Biochemist: The target is diphosphoinositol polyphosphate phosphohydrolase 1 from Nosema: MSKTTKAGTIPVYGKDVILVQSIRHPGRLVLPKGKIKKGENPLDAAKRETLEETGAIGTIDPTVVFYNDSTVYYLMRVDKLLKNYDEKDERHRQQMKFDHVEDSLRVQDKIKRIVRDTKKHLE

The starting antibody Fv is: VH: EVKLEESGGGLVQPGGSMKLSCAASGFTSGVYQVDWVRQSPEKGLEWVAEIYNEGDEDAIHYAESVKGRFTVSRDDSKSSVYLQMNSLRAEDTGIYYCSGNEQRYWGQGTLVTVSA VL: QVVLTQSPGIMSASPGEKVTITCSASSSVYYMYWFQQKPGTSPKLWIYSTNNLISGVPARFRGSGSGTSYSLTISRMEAEDAATYYCQQTQFKQLTFGGGTKLEIK

Predicted structure:
Amino acid sequence: MSKTTKAGTIPVYGKDVILVQSIRHPGRLVLPKGKIKKGENPLDAAKRETLEETGAIGTIDPTVVFYNDSTVYYLMRVDKLLKNYDEKDERHRQQMKFDHVEDSLRVQDKIKRIVRDTKKHLE
Amino acid sequence: EVKLEESGGGLVQPGGSMKLSCAASGFTSGVYQVDWVRQSPEKGLEWVAEIYNEGDEDAIHYAESVKGRFTVSRDDSKSSVYLQMNSLRAEDTGIYYCSGNEQRYWGQGTLVTVSA
Amino acid sequence: QVVLTQSPGIMSASPGEKVTITCSASSSVYYMYWFQQKPGTSPKLWIYSTNNLISGVPARFRGSGSGTSYSLTISRMEAEDAATYYCQQTQFKQLTFGGGTKLEIK
């Protein structure tokens, strides 16, 4: 009976996924996500956190949604990847092919599963 | 079959320059990350630089001891990564390894000797 | 910058003996990596993210620890385990290695 308290995206830019360095676990690469603010709907939170953490701007595809723990993740088709954004100096942004996300030792299995399932929807 | 091969090492005077190459072959999905690591008897293993070389923007990081003097670059058409070393010092002497895809693959190393 | 201090610097172990190599970090880290290197060869990633063995590493190897204290353990020493072992942190921007532990067979 988990309540959704965080929202994030799977940002897809061309054939790549945009990941970020985890603040809590800097050796890991994670999907952008953060707390849903009071009065904020999950879609707006997901877009805001993605922009703040990765500089990615795009359109949410509402037909591709994943729940993991207390976080909801939406597919975002990235239109633009900004060079300057709020968290540029706090965490590194990493663009990776889907196969390389699957291969990476830095990406947790739960994130690999979400990315793998997202790839299937894009084909 | 999967192979990383360093080249370009040799003898150089202090203040000189040298360019190392790391050629990748046999990788089915390519090499998306490379580290340069050097080794000497005095200092052991030292990380030098890292490149994630995928997408429009490479993520490149340098050890403080080489920042401003060393530059990492890549050539996708040759499946290669390079380490340009300028203003070389005696303490840069060592065996230079490239390692790929989060340090799972290592080349044999190439010796760099900086001596007057 | 995180300084990793390995202990001991050199040790010998007889076949079948349990071996423990330690790595102390100057600041808390979440993960430790371990490398094995034999003379005349390049380092090999041996253990990643503290306790995960790389494919092909014998099951007698174990990694453990948290915070500032990490260890690599060999449950029963074998001659092929003689090598130098390095710990590494990859958490902070300046990746750092420990000074190494040379493990010899007696």

Structural biologist: Every structure and binding effect we discuss is computed, not measured.

Biochemist: With each chain numbered sequentially, the first round is heavy S29G + E54H. Is that tolerated without loss of predicted affinity?

Structural biologist: No, predicted affinity falls sharply. In the parent, our best design so far, heavy Ser29 hydrogen-bonds through its backbone to target His100. Heavy Glu54 lies against target Met96 and His100, bonding to His100 and the Lys97 backbone. The variant cannot be placed reliably, and neither mutation can be blamed alone.

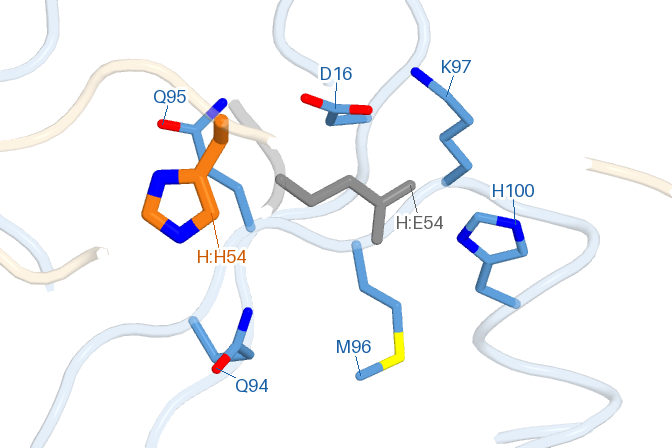
Heavy E54H, with the old side chain gray, the new one orange, and target residues including Met96, Lys97 and His100 blue. Dashes in these pictures mark polar contacts in a single prediction; the text goes by what most predictions agree on, which may be fewer bonds.

Biochemist: Would you tag light Y48L as better, worse or a tie?

Structural biologist: Worse, by a wide predicted margin. Light Tyr48, a framework residue, rests against target Leu105. With leucine, no dependable complex emerges, suggesting that hydrophobicity alone cannot replace the tyrosine.

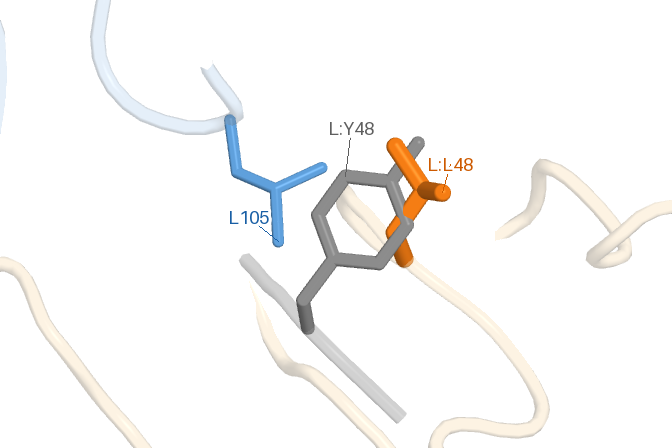
Light Y48L beside target Leu105.

Biochemist: Is heavy E54D + light Y48G worth synthesizing for tighter predicted binding?

Structural biologist: No, it is predicted to bind far worse. Aspartate shortens the side chain that reaches target His100, and glycine removes the ring against target Leu105. Either could matter, but the binding arrangement is too uncertain to trace.

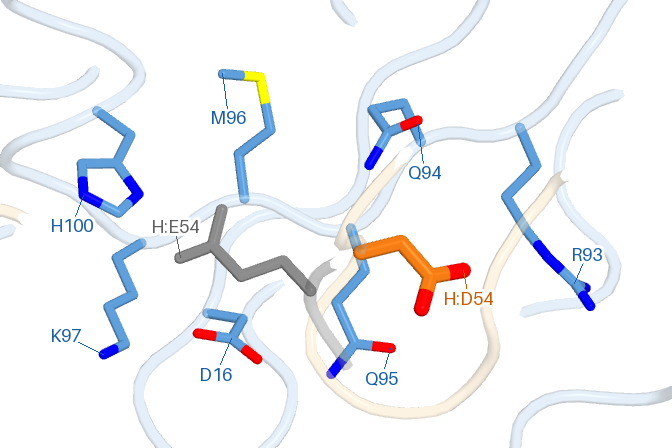
Heavy E54D, laid onto the parent's pose, near target Asp16, Met96, Lys97 and His100.

Biochemist: How would binding shift with heavy E102D?

Structural biologist: It is expected to weaken. Aspartate keeps the hydrogen bond to the target's Leu105 backbone and the contact with Arg106, but loses glutamate's bond and packing with Ser104, plausibly for lack of reach. Heavy Glu54 also loses its hydrogen bonds, although heavy Asp58 gains a salt bridge to target Arg93.

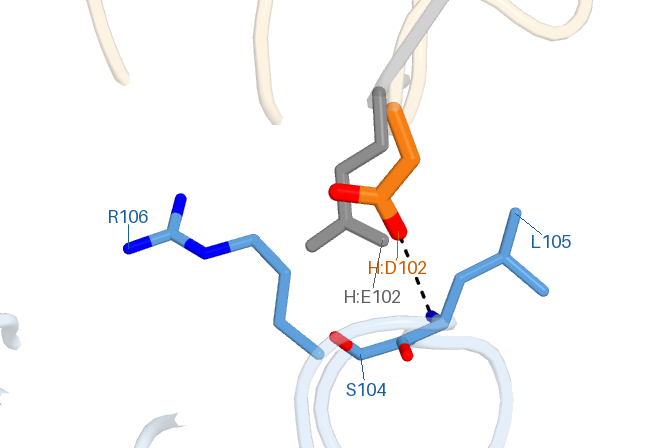
Heavy E102D with target Ser104, Leu105 and Arg106.

Biochemist: Is light N52K tolerated?

Structural biologist: Yes, and predicted affinity even improves, so this becomes the parent. Neither side chain at this CDR-L2 position touches the target consistently. Elsewhere, light Gln91 gains a backbone hydrogen bond to target Gln21, while heavy Glu54 loses its packing with target Met96. These contacts don't clearly explain the gain.

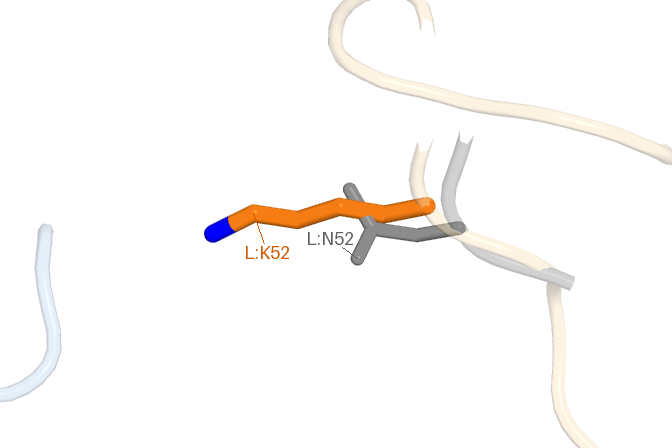
Light N52K, with no target residue near enough to draw.

Biochemist: Better, worse or a tie for heavy G55S?

Structural biologist: Worse, as modelled. This CDR-H2 glycine only grazes target Gln95, and serine brushes both Gln95 and Asp16. Heavy Glu54 is no longer near the like charge of target Asp16, which ought to help, so the loss is unexplained.

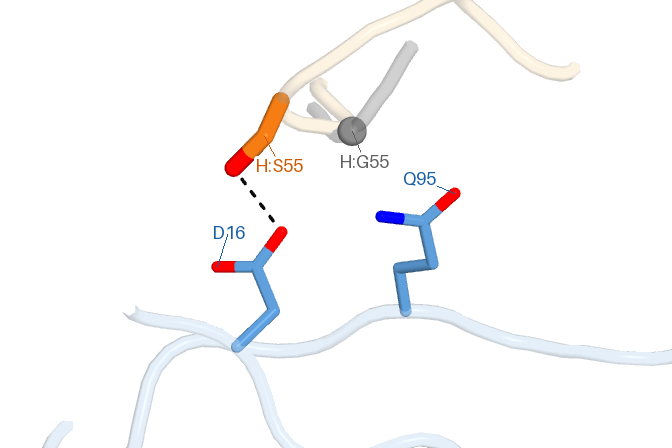
Heavy G55S near target Asp16 and Gln95.

Biochemist: Is heavy D56R worth making?

Structural biologist: No, it is predicted to bind worse. Aspartate skims target Tyr13 and Gln95, while arginine skims Tyr13 and Leu81 without finding a salt bridge. The cost may be indirect: light Tyr30 loses its packing with target Pro26, and light Gln91 its bond to target Gln21.

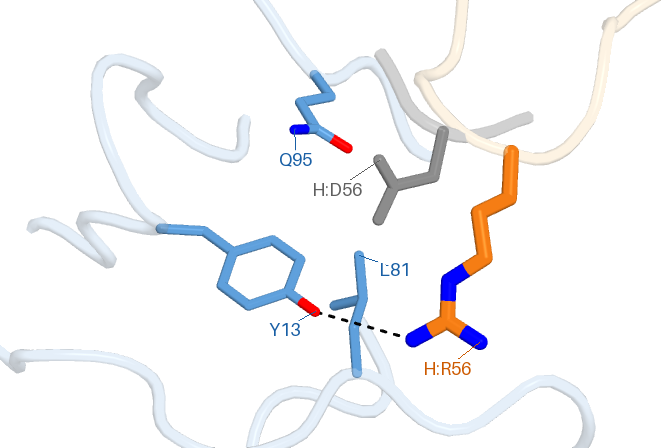
Heavy D56R with target Tyr13, Leu81 and Gln95.

Biochemist: What would heavy R104F do to binding?

Structural biologist: Binding is expected to weaken greatly. This CDR-H3 arginine forms a salt bridge with target Asp103, bonds to its backbone and leans on target Leu105. Phenylalanine yields no trustworthy placement, presumably because a ring can offer packing but neither polar interaction.

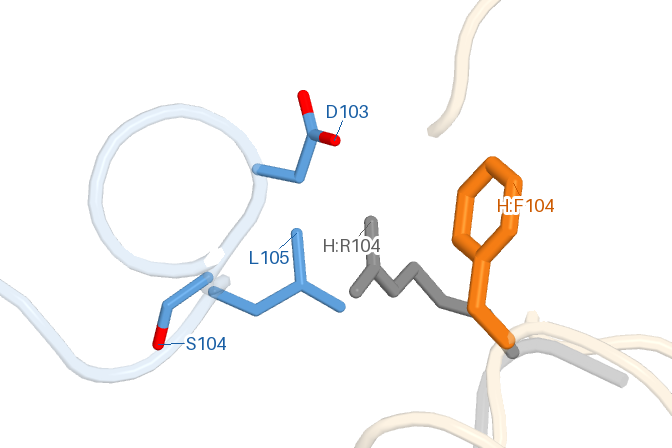
Heavy R104F with target Asp103, Ser104 and Leu105.

Biochemist: Does computed affinity survive heavy D56N + light K93R?

Structural biologist: No, the predicted loss is large. Heavy Asn56 keeps a faint contact with target Gln95 but not Tyr13, and light Arg93 brushes target His92, where lysine had no stable partner. Light Gln91 loses its bond to target Gln21. Such small changes hardly account for the drop.

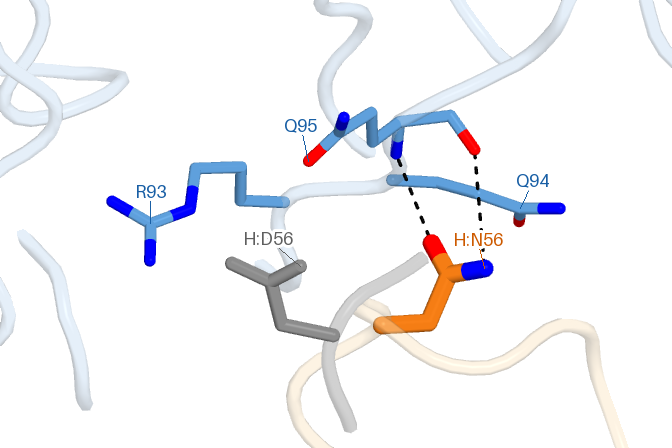
Heavy D56N, with the parent laid onto the new pose, near target Arg93, Gln94 and Gln95.

Biochemist: How would you tag light Y48N?

Structural biologist: Much worse in the prediction, with no convincing bound arrangement. Leucine, asparagine and, in a paired mutation, glycine all fare badly here, so I infer that target Leu105 favors a broad aromatic partner.

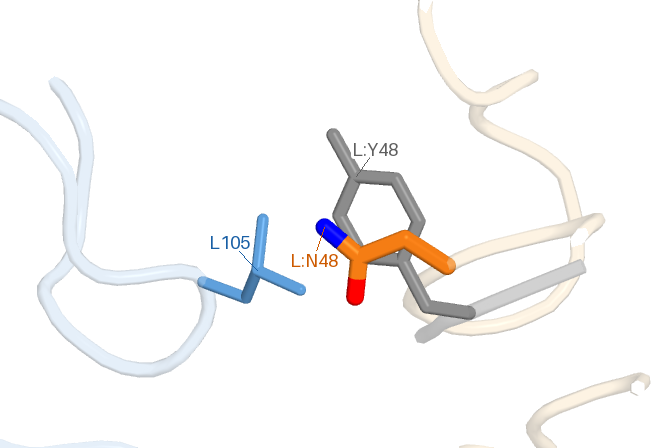
Light Y48N beside target Leu105.

Biochemist: Is light Y31E + Q91N worth synthesizing?

Structural biologist: Yes, it is predicted to bind better and becomes the parent. In CDR-L1, light Tyr31 lies against target His25 and Arg28 and hydrogen-bonds to the arginine. Glutamate gives up His25 but forms a salt bridge with Arg28. Light Asn91 stays against target Pro26 without the Gln21 bond, and the heavy chain gains packing with target His92, Met96 and His100. Charge pairing is an attractive explanation, but neither mutation is tested alone.

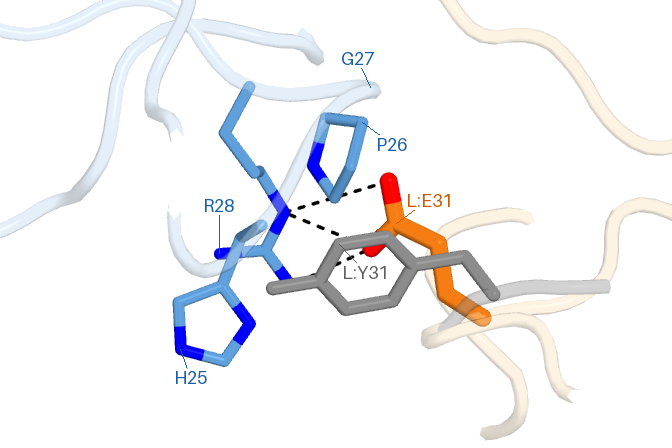
Light Y31E with target His25, Pro26, Gly27 and Arg28.

Biochemist: How would binding shift if this parent took on heavy G55S?

Structural biologist: It is not expected to shift, and the parent stays. Serine now settles against target Gln95, which glycine only grazes, but heavy-chain packing with target Lys83, His92 and His100 is reduced. The same mutation was unfavorable earlier, so its effect seems to depend on the background.

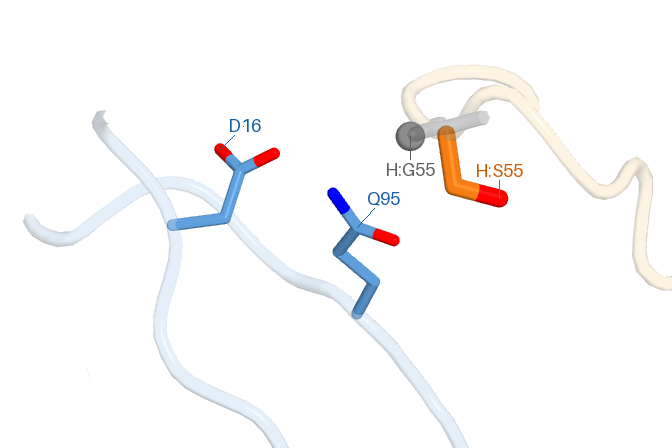
Heavy G55S beside target Asp16 and Gln95.

Biochemist: Is heavy D56N + light F92Y tolerated?

Structural biologist: No, predicted affinity is lower. Light Phe92 in CDR-L3 nestles among target Gln21, Gly27, Leu29, His92 and Arg106, of which tyrosine keeps only Gln21 and His92. Heavy Asn56 trades a hydrogen bond with target Tyr13 for one with the Gln95 backbone. The antibody shifts, and heavy Glu54 loses its bond to target His100. The added hydroxyl may fit poorly, but either mutation could be responsible.

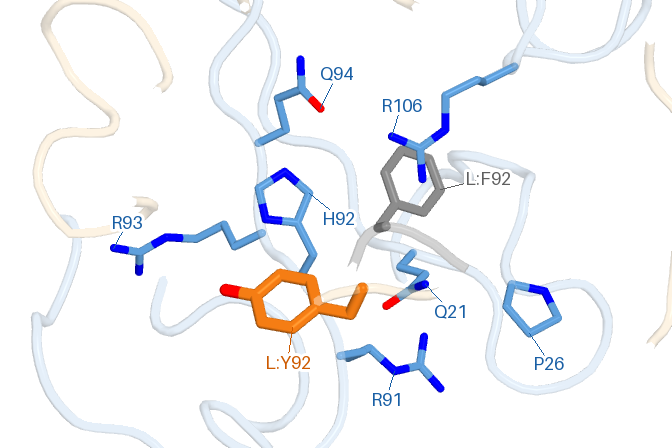
Light F92Y with target residues including Gln21, Pro26, His92 and Arg106.

Biochemist: Is heavy A59V better, worse or a tie?

Structural biologist: Far worse, the prediction says. This CDR-H2 alanine lightly touches target His92, whereas valine holds no lasting contact. Heavy Glu54 pairs with target Arg93, giving up its Met96 packing and His100 bond. Perhaps the branched side chain rearranges the loop.

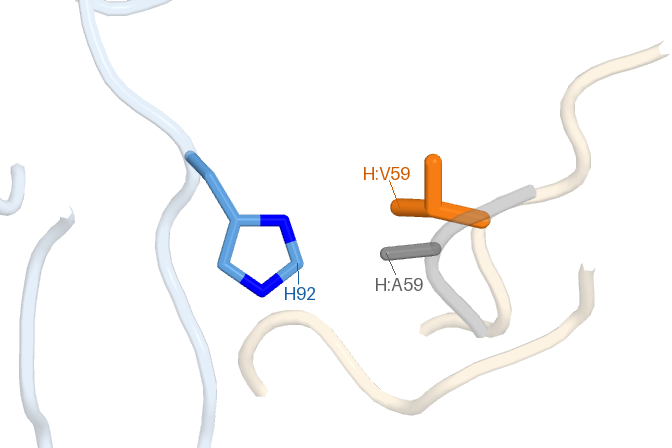
Heavy A59V near target His92.

Biochemist: Should I make light F92L if I want tighter predicted binding?

Structural biologist: Probably not; predicted binding looks unchanged, so phenylalanine stays. Leucine retains packing with target Gln21, Gly27, Leu29 and Arg106, loses His92, and adds a hydrogen bond between its own backbone and that of target Pro26. An aromatic ring seems dispensable here.

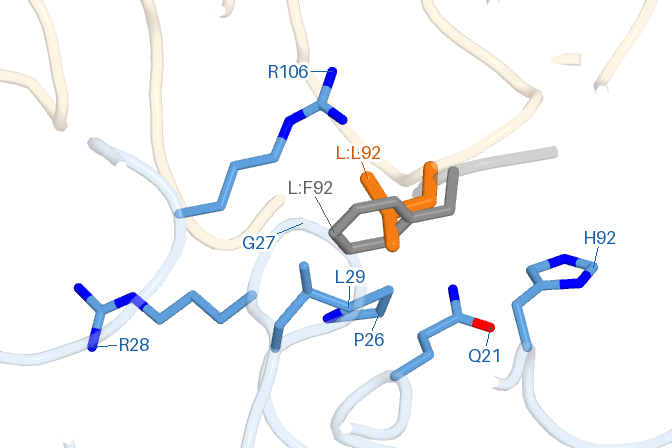
Light F92L among target Gln21, Pro26, Gly27, Leu29, His92 and Arg106.

Biochemist: How would binding respond to light T90Y?

Structural biologist: It is predicted to strengthen, and this becomes the parent. Threonine in CDR-L3 scarcely reaches target Gly27 and Arg106. Tyrosine lies against both and hydrogen-bonds to the arginine, which also gains a salt bridge from heavy Glu50. The larger side chain appears to fill spare room, outweighing some lost heavy-chain packing.

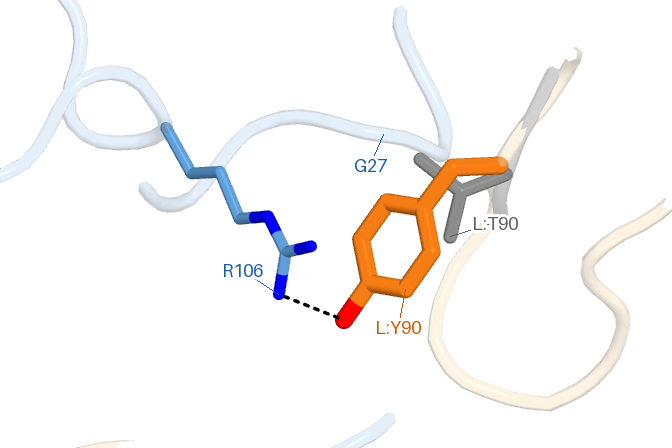
Light T90Y with target Gly27 and Arg106.

Biochemist: Is heavy V31D + Y52F tolerated without loss of predicted affinity?

Structural biologist: No, computed affinity drops steeply. Heavy Val31 has no regular partner, while aspartate meets target Lys97 but sits near the like charge of Asp16. Heavy Phe52 rests on target His92 and Gln94, lacking tyrosine's hydrogen bond to Arg106. The antibody moves, breaking the links from heavy Tyr32 to target Asp103 and heavy Glu50 to target Arg106. Repulsion and the missing hydroxyl are both plausible causes.

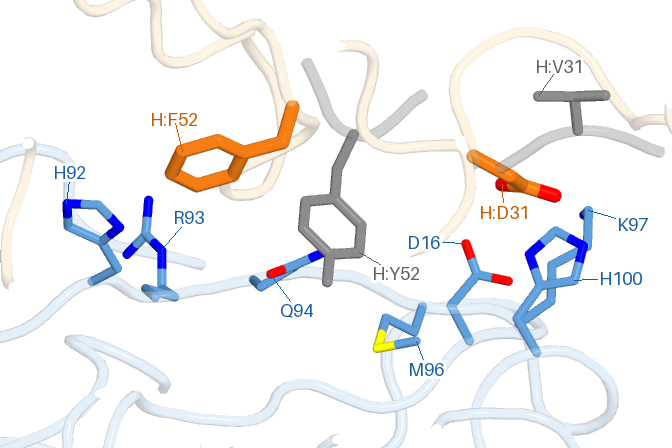
Heavy V31D + Y52F with target residues including Asp16, His92, Gln94 and Lys97.

Biochemist: Which design comes out best overall?

Structural biologist: The one carrying light Y31E + N52K + T90Y + Q91N, with the heavy chain unchanged. It is predicted to bind far better than the start, with a confidently modelled interface. Its sequence is: VH: EVKLEESGGGLVQPGGSMKLSCAASGFTSGVYQVDWVRQSPEKGLEWVAEIYNEGDEDAIHYAESVKGRFTVSRDDSKSSVYLQMNSLRAEDTGIYYCSGNEQRYWGQGTLVTVSA VL: QVVLTQSPGIMSASPGEKVTITCSASSSVYEMYWFQQKPGTSPKLWIYSTNKLISGVPARFRGSGSGTSYSLTISRMEAEDAATYYCQQYNFKQLTFGGGTKLEIK

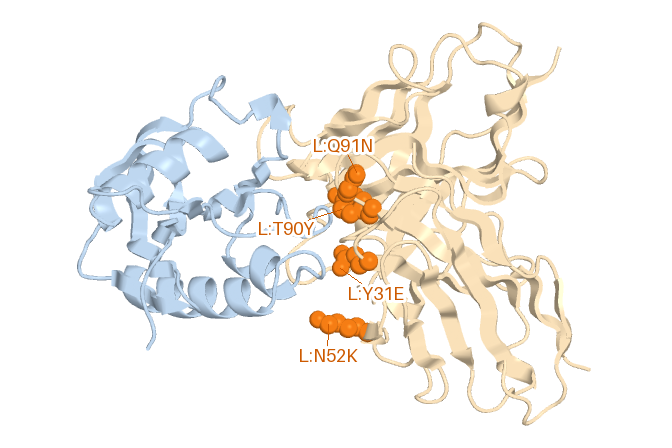
The whole final complex, with the target pale blue, the binder pale orange and side chains that differ from the start as orange spheres.

Biochemist: So what does this target want from a binder?

Structural biologist: The predictions favor a close chemical match to the target's stretch from Asp103 to Arg106. That means a positive heavy Arg104 and a hydrogen-bonding heavy Tyr32 for Asp103, the long acidic heavy Glu102 for Ser104, and aromatic light Tyr48 for Leu105. Target Arg106 takes hydrogen bonds from light Tyr90 and heavy Tyr52, and an opposite charge from heavy Glu50. Heavy Glu54 holds the target's Met96, Lys97 and His100.

Along the target's loop from Gln21 to Leu29, the favored design supplies packing from light Tyr30 and Asn91, acidic light Glu31 opposite Arg28, and nonpolar light Phe92, where leucine does about as well. Light Lys52 also forms a salt bridge with target Asp109 in the final model, though not when first introduced.

The predictions argue against shortening heavy Glu102, removing the charge of heavy Arg104, losing the ring of light Tyr48 or enlarging heavy Ala59. They also urge caution across CDR-H2, where no variant tried improves on its parent.